# Substitutions in a minibinder against a Clostridium HPr protein

The target is an HPr family phosphocarrier protein from Clostridium.

Target sequence: MIQNYVKINNKTGIHAIPATMITKVAREFEARISMFKSTDYCNACVSTDILSMNLVHGDELLLVAEGYDELQAIEEMKKLIESDFGI

Starting binder sequence: GKVKKTKEELIEIFEEKLEDYVKENGLKLSKADKKEWIEDFAESVDIMALQEGSDEVEFEDDDELDEMIEEFLKAAEKVRKRRQ

Predicted starting complex, target first:
Amino acid sequence: MIQNYVKINNKTGIHAIPATMITKVAREFEARISMFKSTDYCNACVSTDILSMNLVHGDELLLVAEGYDELQAIEEMKKLIESDFGI
Amino acid sequence: GKVKKTKEELIEIFEEKLEDYVKENGLKLSKADKKEWIEDFAESVDIMALQEGSDEVEFEDDDELDEMIEEFLKAAEKVRKRRQ
């Protein structure tokens, strides 16, 4: 199990398109990937869970990955989540 | 007036714009890749409809709708490029 903090840098936050891209990338890994904000948490593979967290610019999350590819999962997910999503 | 589209209408519009985007940007997407992008877009539309509490998604005009689809295509391309 590995964890790292990530910050939402996308100025429009995590709306429908970023949420879809997060789930798409998360589903590429075998590791179970969870995201935590305060007492809220979600499965990164479920886009409606991500949406329910109401993630906005400047929010900080704890990414947690557990599985054989957990290092690659954290690295790729951090890079994506902290990006501008190409938008 | 505002523009309202069902999921099915948005997918039809997306399919046309996807083909244009592939040509304009010289992308080499397989049939399976295109199917995946369409399914991903459909998931984004489900999220948008959920956020609006409706089975339709509302846009201020056709330009806003086109802009949303272009944003999706750019995001999907960026995600794909991670693997290249």
């Amino acid at each position: 199990m590995i964890q790292n903090y990530v910050k939402i840098n996308n100025k429009t936050g995590i709306h429908a398109i970023p949420a879809t891209m997060i789930t798409k990338v998360a589903r590429e890994f075998e590791a179970r990937i969870s995201m935590f904000k305060s007492t809220d948490y979600c499965n990164a593979c479920v886009s409606t869970d991500i949406l329910s967290m109401n993630l906005v610019h400047g929010d900080e999350l704890l990414l947690v990955a557990e599985g054989y590819d957990e290092l690659q999962a954290i690295e790729e997910m951090k890079k994506l989540i902290e990006s501008d999503f190409g938008i | 007036g505002k523009v309202k589209k069902t999921k099915e209408e948005l997918i039809e519009i997306f399919e046309e714009k996807l083909e244009d985007y592939v040509k304009e940007n010289g992308l080499k997407l397989s049939k399976a890749d295109k199917k995946e992008w369409i399914e991903d877009f459909a998931e984004s539309v489900d999220i948008m409809a959920l956020q609006e509490g409706s089975d339709e998604v509302e846009f201020e005009d056709d330009d806003e709708l086109d802009e949303m689809i272009e944003e999706f295509l750019k995001a999907a391309e960026k995600v794909r490029k991670r693997r290249q």

All structures and binding outcomes described here were computed, and none was measured.

1. Consider S44L, which lowered the predicted affinity relative to the starting design, the first baseline. Ser44, in the binder's second helix, had hydrogen-bonded to the target's Thr20 and Ala16 backbone. Leucine traded those bonds for packing against Ile17, Thr20 and Met21. Nearby, binder Glu43 lost its bond to target Ser47, and binder Ile47 left Ala16 and Leu51. The new packing apparently did not cover these losses.

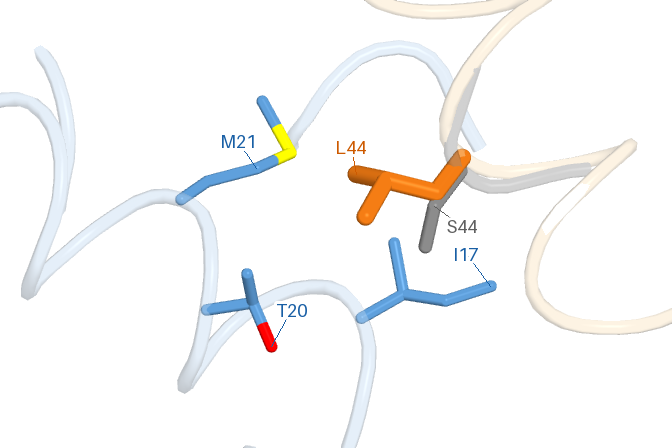
S44L beside target Ile17, Thr20 and Met21, with the old binder laid onto the new pose, the old side chain gray, the new one orange and target residues blue. Only one of the repeated predictions is pictured each time, with dashes for its possible hydrogen bonds; the text goes by what most predictions agree on, which may be fewer bonds.

2. A76K made predicted binding much weaker. Ala76, in the binder's third helix, had only grazed target Met21, and the variant could not be placed reliably on the target. A long, charged side chain may be hard to accommodate beside that methionine.

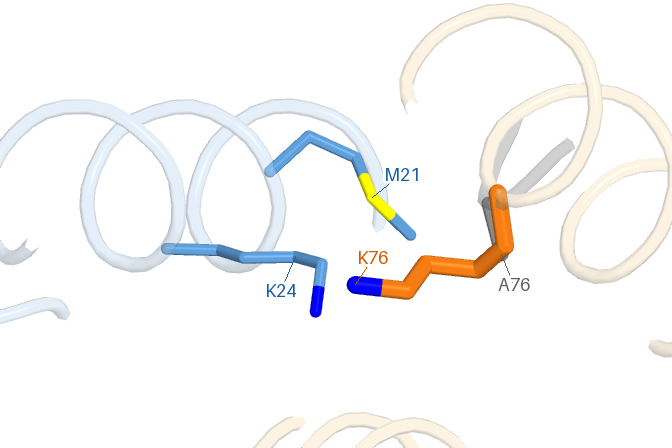
A76K near target Met21 and Lys24, with the variant laid onto the earlier design's pose.

3. Computationally, the binder carrying R83K bound more favorably and became the baseline. Both arginine and lysine, near the end of the third helix, formed a salt bridge with target Glu28. The charge pairing was preserved, and the contacts do not explain the gain.

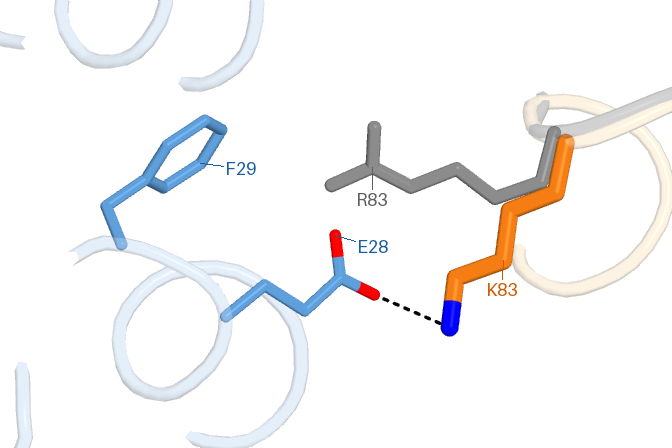
R83K with target Glu28 and Phe29.

4. Following S44F, the binder was predicted to bind far more weakly. The ring packed against target Ala16 and Ile17, and binder Phe72 picked up Thr20. However, the serine's hydrogen bonds disappeared, along with the same Glu43 and Ile47 contacts that leucine had cost. In this background, extra bulk seemed a poor exchange.

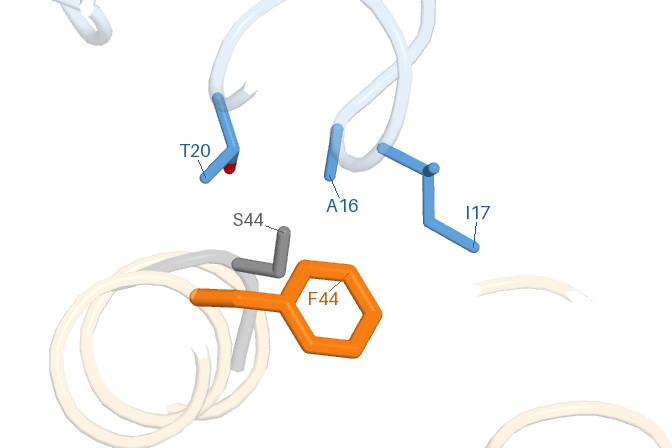
S44F with target Ala16, Ile17 and Thr20.

5. The predicted effect of A76S was positive, and it was carried forward. Serine, like alanine, only brushed target Met21. Binder Ser44 and Phe72 both gained packing against target Thr20, while binder Met48 lost Ile17. Any benefit was probably indirect, through a small change in how the helices sat.

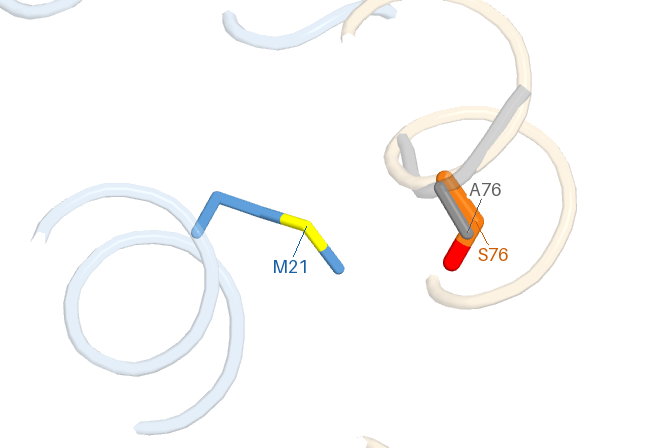
A76S with target Met21.

6. Consider E71F, which sharply lowered the modelled affinity. Glu71, in the third helix, had rested against the target's terminal Ile87. Phenylalanine reached His15, Ile17, Phe85 and Gly86 instead. Among several surrounding shifts, binder Lys78 gained a bond to the Phe85 backbone but lost its salt bridge to target Asp84. The rigid ring may have disturbed the fit of the target's C-terminal loop.

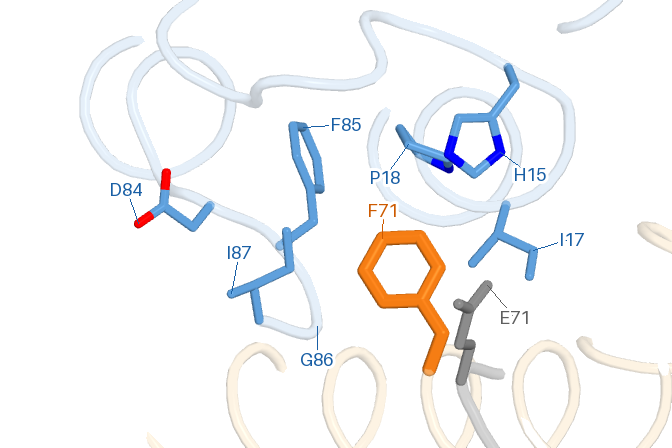
E71F among target His15, Ile17 and the loop from Asp84 to Ile87.

7. Together, E36L, E43H, F72L and K83R made predicted binding much weaker, with no dependable pose. The set removed the acids that paired with target Lys24 and Arg27, shrank the ring lying across Ile17, Thr20 and Met21, and reversed step 3. Any of these could have contributed.

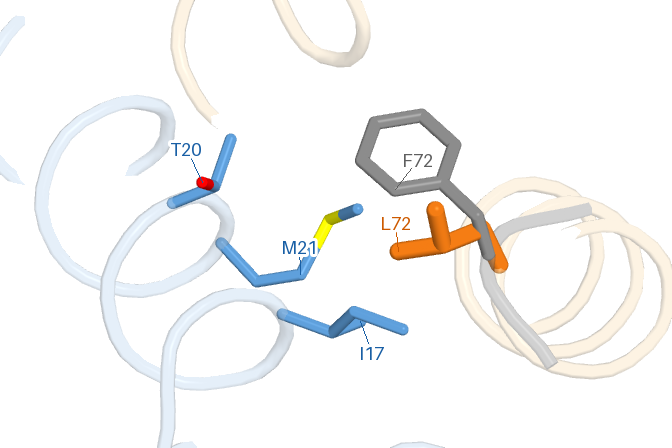
F72L near target Ile17, Thr20 and Met21, with the variant laid onto the earlier design's pose.

8. Computationally, the binder carrying E36D, E43Q, S44M and I47T bound less favorably than the baseline. Asp36 kept the salt bridge to target Lys24, but Gln43 offered Arg27 only a hydrogen bond. Met44 packed on Ala16, Ile17 and Thr20 without the serine's bonds. Thr47 exchanged packing on target Ala16, Ser47 and Leu51 for a bond to Ser47 and contact with Thr48. No single change could be blamed.

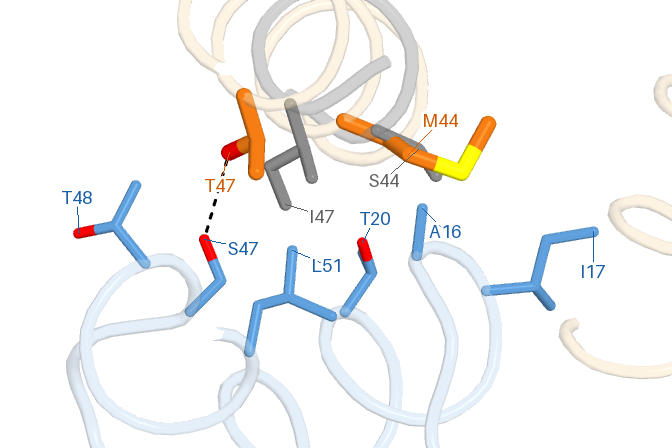
S44M and I47T with target Ala16, Ile17, Thr20, Ser47, Thr48 and Leu51.

9. Following A75L, the binder was expected to bind far more weakly. Ala75 had sat directly against target Met21. Leucine also reached Phe85, and two other binder residues gained contact with Ile17, but binder Phe72 lost Thr20 and Lys78 stopped packing on Phe85 and Gly86. The larger side chain probably crowded its neighbours out of place.

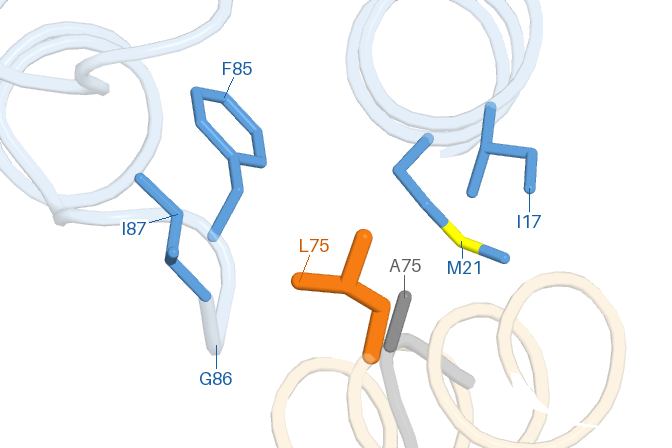
A75L with target Ile17, Met21, Phe85, Gly86 and Ile87.

10. The combined effect of S44A, A75G, K78E and K83V on predicted binding was strongly negative. Ala44 and Gly75 hardly reached the target, Glu78 had no steady partner, and Val83 packed on target Val25 and Glu28 without a charge to pair. Binder Arg82 also lost its bridge to Glu28, and binder Glu36 came close to that acid. Packing and charge matching both seem to have suffered.

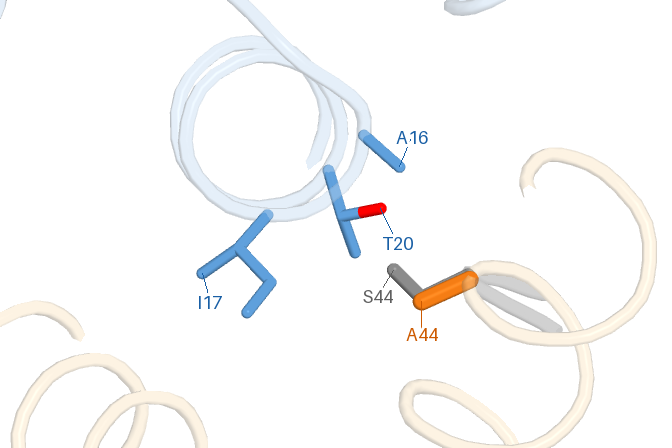
S44A with target Ala16, Ile17 and Thr20.

11. Consider E15K, S44F, A49K and K78Y, which together raised the predicted affinity and gave a new baseline. Binder positions 15 and 49 made no steady target contact before or after. Tyr78 gave up the bridge to target Asp84 but spread across Leu80, Ser83, Phe85 and Gly86, a surface suited to a broad ring. Phe44 packed on Ala16, Ile17 and Thr20, at the same cost to binder Glu43 and Ile47 as in step 4. Since S44F alone had been very unfavorable, its accompanying substitutions or the intervening A76S presumably mattered, though none was isolated here.

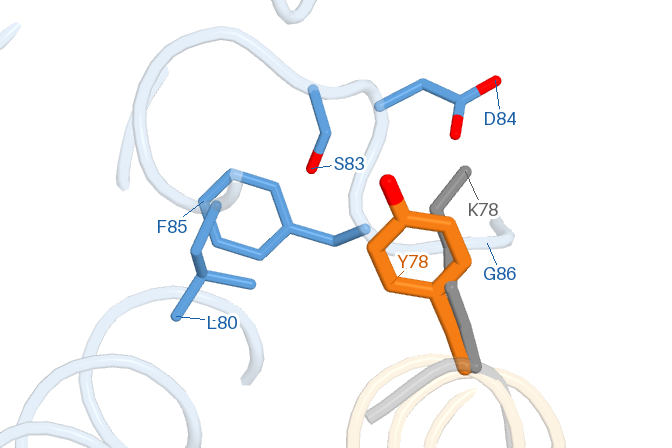
K78Y with target Leu80 and the loop from Ser83 to Gly86.

12. F72M made predicted binding weaker. Methionine kept the contacts with target Ile17 and Met21 but lost Thr20. Hydrophobic character alone was apparently not enough, and the flat ring probably covered this stretch of target helix better than a flexible chain could.

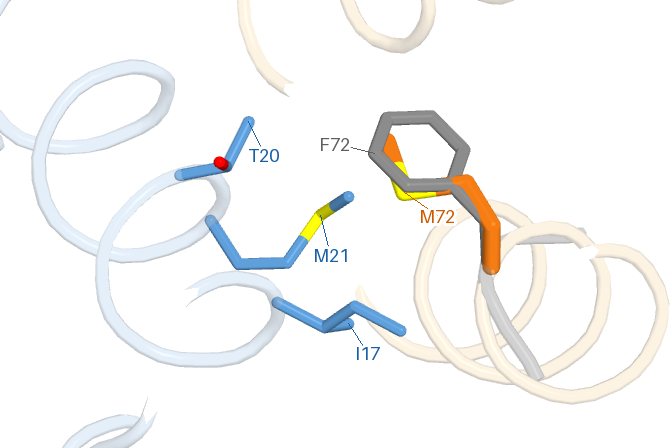
F72M with target Ile17, Thr20 and Met21.

13. Computationally, the binder carrying I47T, K74S, A75S and R82Y bound less well than the baseline. Thr47 bonded to target Ser47, and Ser74 and Ser75 to the backbone of Gly86 and Phe85, respectively. Tyr82 packed on target Val25, Glu76, Lys79 and Leu80 but lost the arginine's bonds to the Glu76 and Lys79 backbone, while binder Tyr78 left Leu80. The new hydrogen bonds may not have repaid those losses and the cost of shedding water.

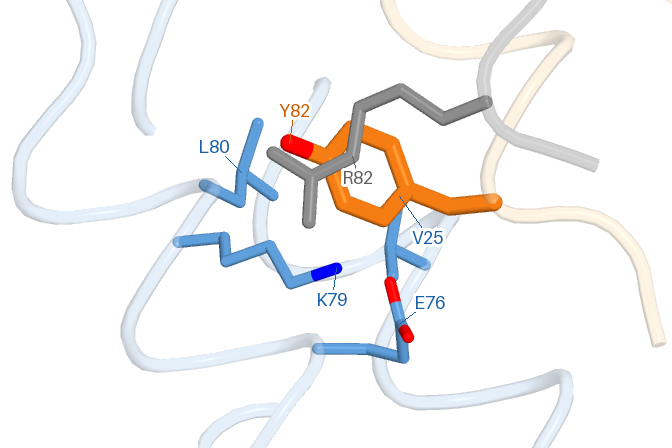
R82Y with target Val25, Glu76, Lys79 and Leu80, with the old binder laid onto the new pose.

14. Following E43R, the binder was predicted to bind more weakly. Glu43 had formed a salt bridge with target Arg27, and the substitution put two positive charges side by side. Repulsion is the likely explanation, although binder Glu71 also lost contact with Ile87.

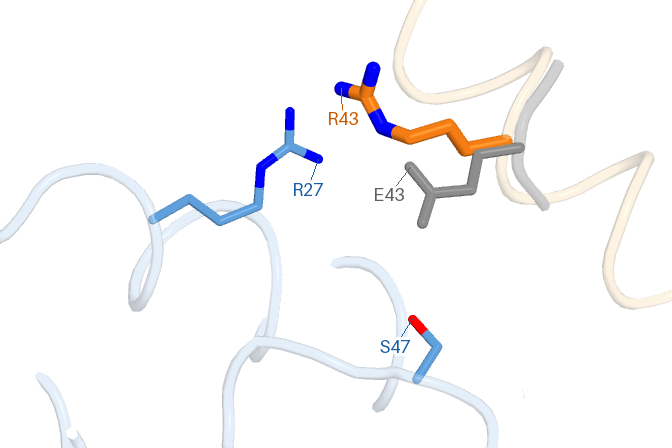
E43R with target Arg27 and Ser47.

15. The predicted effect of E71M was roughly neutral, and the baseline kept its glutamate. Methionine retained target Ile87 and added Ile17, to no evident benefit. Its flexibility may explain why it was tolerated where phenylalanine, in an earlier background, was not.

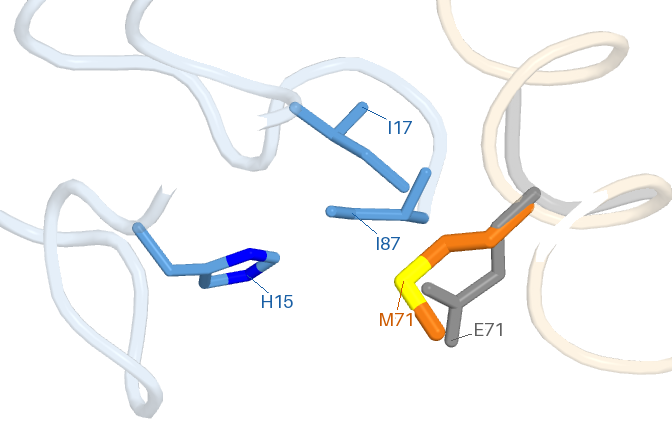
E71M with target His15, Ile17 and Ile87.

16. Consider F44L, E71V, Y78L and V79I, which greatly lowered the expected affinity and left the binder's placement uncertain. Two rings became leucines, a β-branched residue replaced the glutamate beside target Ile87, and the valine nestled among Met21, Lys24 and Val25 grew larger. Lost aromatic packing is a plausible cause, but the effects could not be separated.

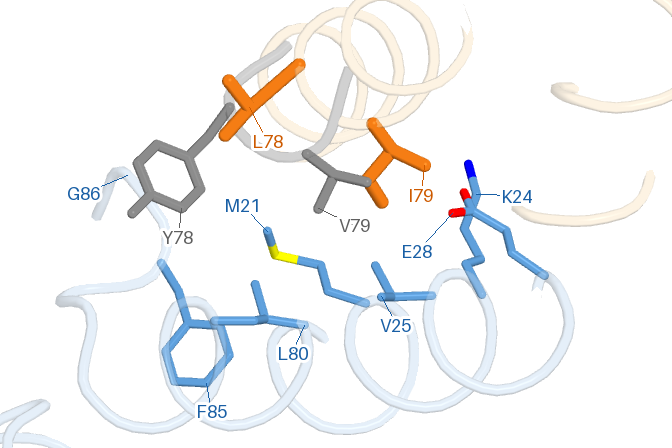
V79I and Y78L near target Met21, Lys24, Val25, Leu80 and Phe85.

17. A75P made predicted binding much weaker. Proline kept target Met21 and added Ile17 and Ile87, while binder Glu71 lost Ile87. Proline cannot donate a backbone hydrogen bond, so it probably strained the third helix at the middle of the interface.

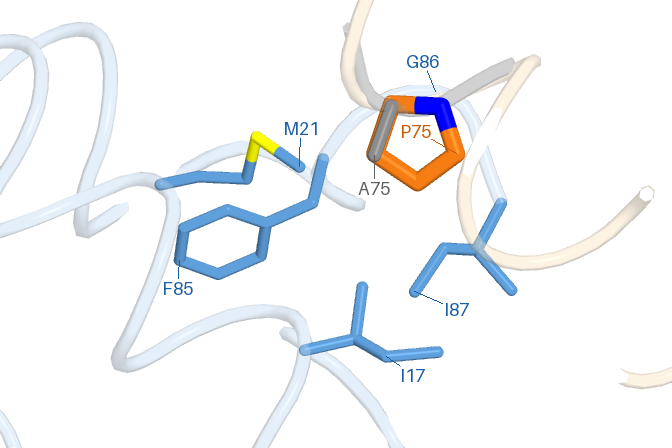
A75P with target Ile17, Met21, Phe85, Gly86 and Ile87.

18. Computationally, the binder carrying E43K, I47T, F72L and K83R bound far less favorably, and no reliable pose emerged. The set put a positive charge where Glu43 had paired with target Arg27, removed the Phe72 ring, made binder position 47 polar and restored Arg83. Steps 3, 12 and 14 suggest that several liabilities had accumulated.

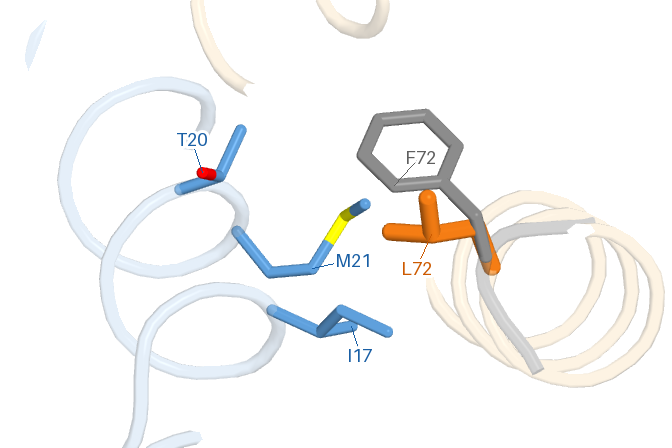
F72L near target Ile17, Thr20 and Met21, with the variant laid onto the earlier design's pose.

19. Following Y78E, the binder was predicted to bind more weakly. Glutamate still packed on target Phe85 and Gly86, but lost Leu80 and Ser83 and brought its negative charge close to Asp84. Both reduced coverage and repulsion probably counted against it.

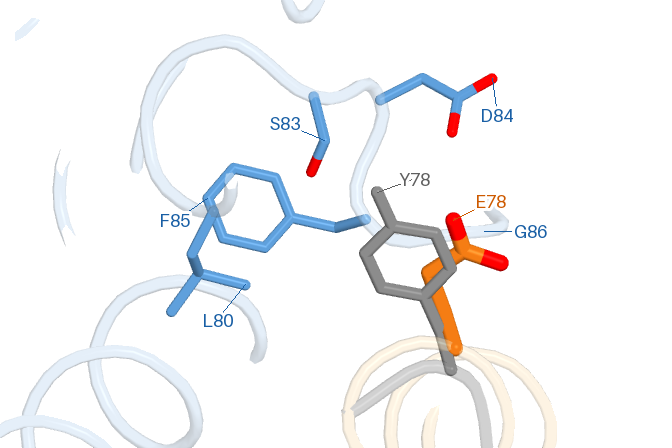
Y78E with target Leu80 and the loop from Ser83 to Gly86.

The best design overall was the baseline from step 11, carrying E15K, S44F, A49K, A76S, K78Y and R83K. It was predicted to bind far better than the starting design, with a confidently modelled interface.

Final binder sequence: GKVKKTKEELIEIFKEKLEDYVKENGLKLSKADKKEWIEDFAEFVDIMKLQEGSDEVEFEDDDELDEMIEEFLKASEYVRKRKQ

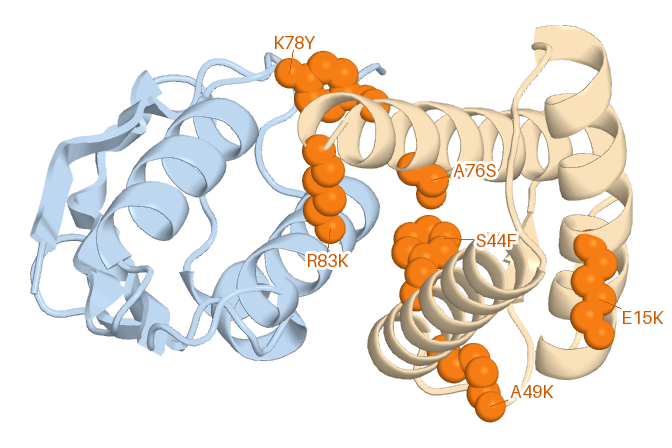
The whole final complex, with the target pale blue, the binder pale orange and the side chains that differ from the start as orange spheres.

The predictions favor a binder that covers the target's helical face from Ala16 to Val25 with closely fitted nonpolar side chains. Binder Phe72 lay across Ile17, Thr20 and Met21, with Ala75 against Met21 and Val79 among Met21, Lys24 and Val25. Position 75 did best as alanine, and the adjacent position 76 as serine. Tyr78 suited the target's Leu80 and C-terminal loop. Phe44 covered Ala16, Ile17 and Thr20, but was favored only in combination with other substitutions.

Around that core, the predictions favor complementary charge: binder Glu36 and Asp40 facing target Lys24, Glu43 facing Arg27, and Lys83 facing Glu28. Binder Arg82 bonded to the backbone of target Glu76 and Lys79, and binder Ile47 rested on target Ser47. Neither was tested alone, and nor were binder positions 36, 40 and 79.

The models argue against a positive charge at binder position 43, an acid at 78, lysine at 76, leucine or proline at 75, phenylalanine at 71, and loss of the ring at 72. Several substitutions touched more of the target and still lowered predicted affinity, so a side chain's fit with its neighbours seemed to matter more than its reach.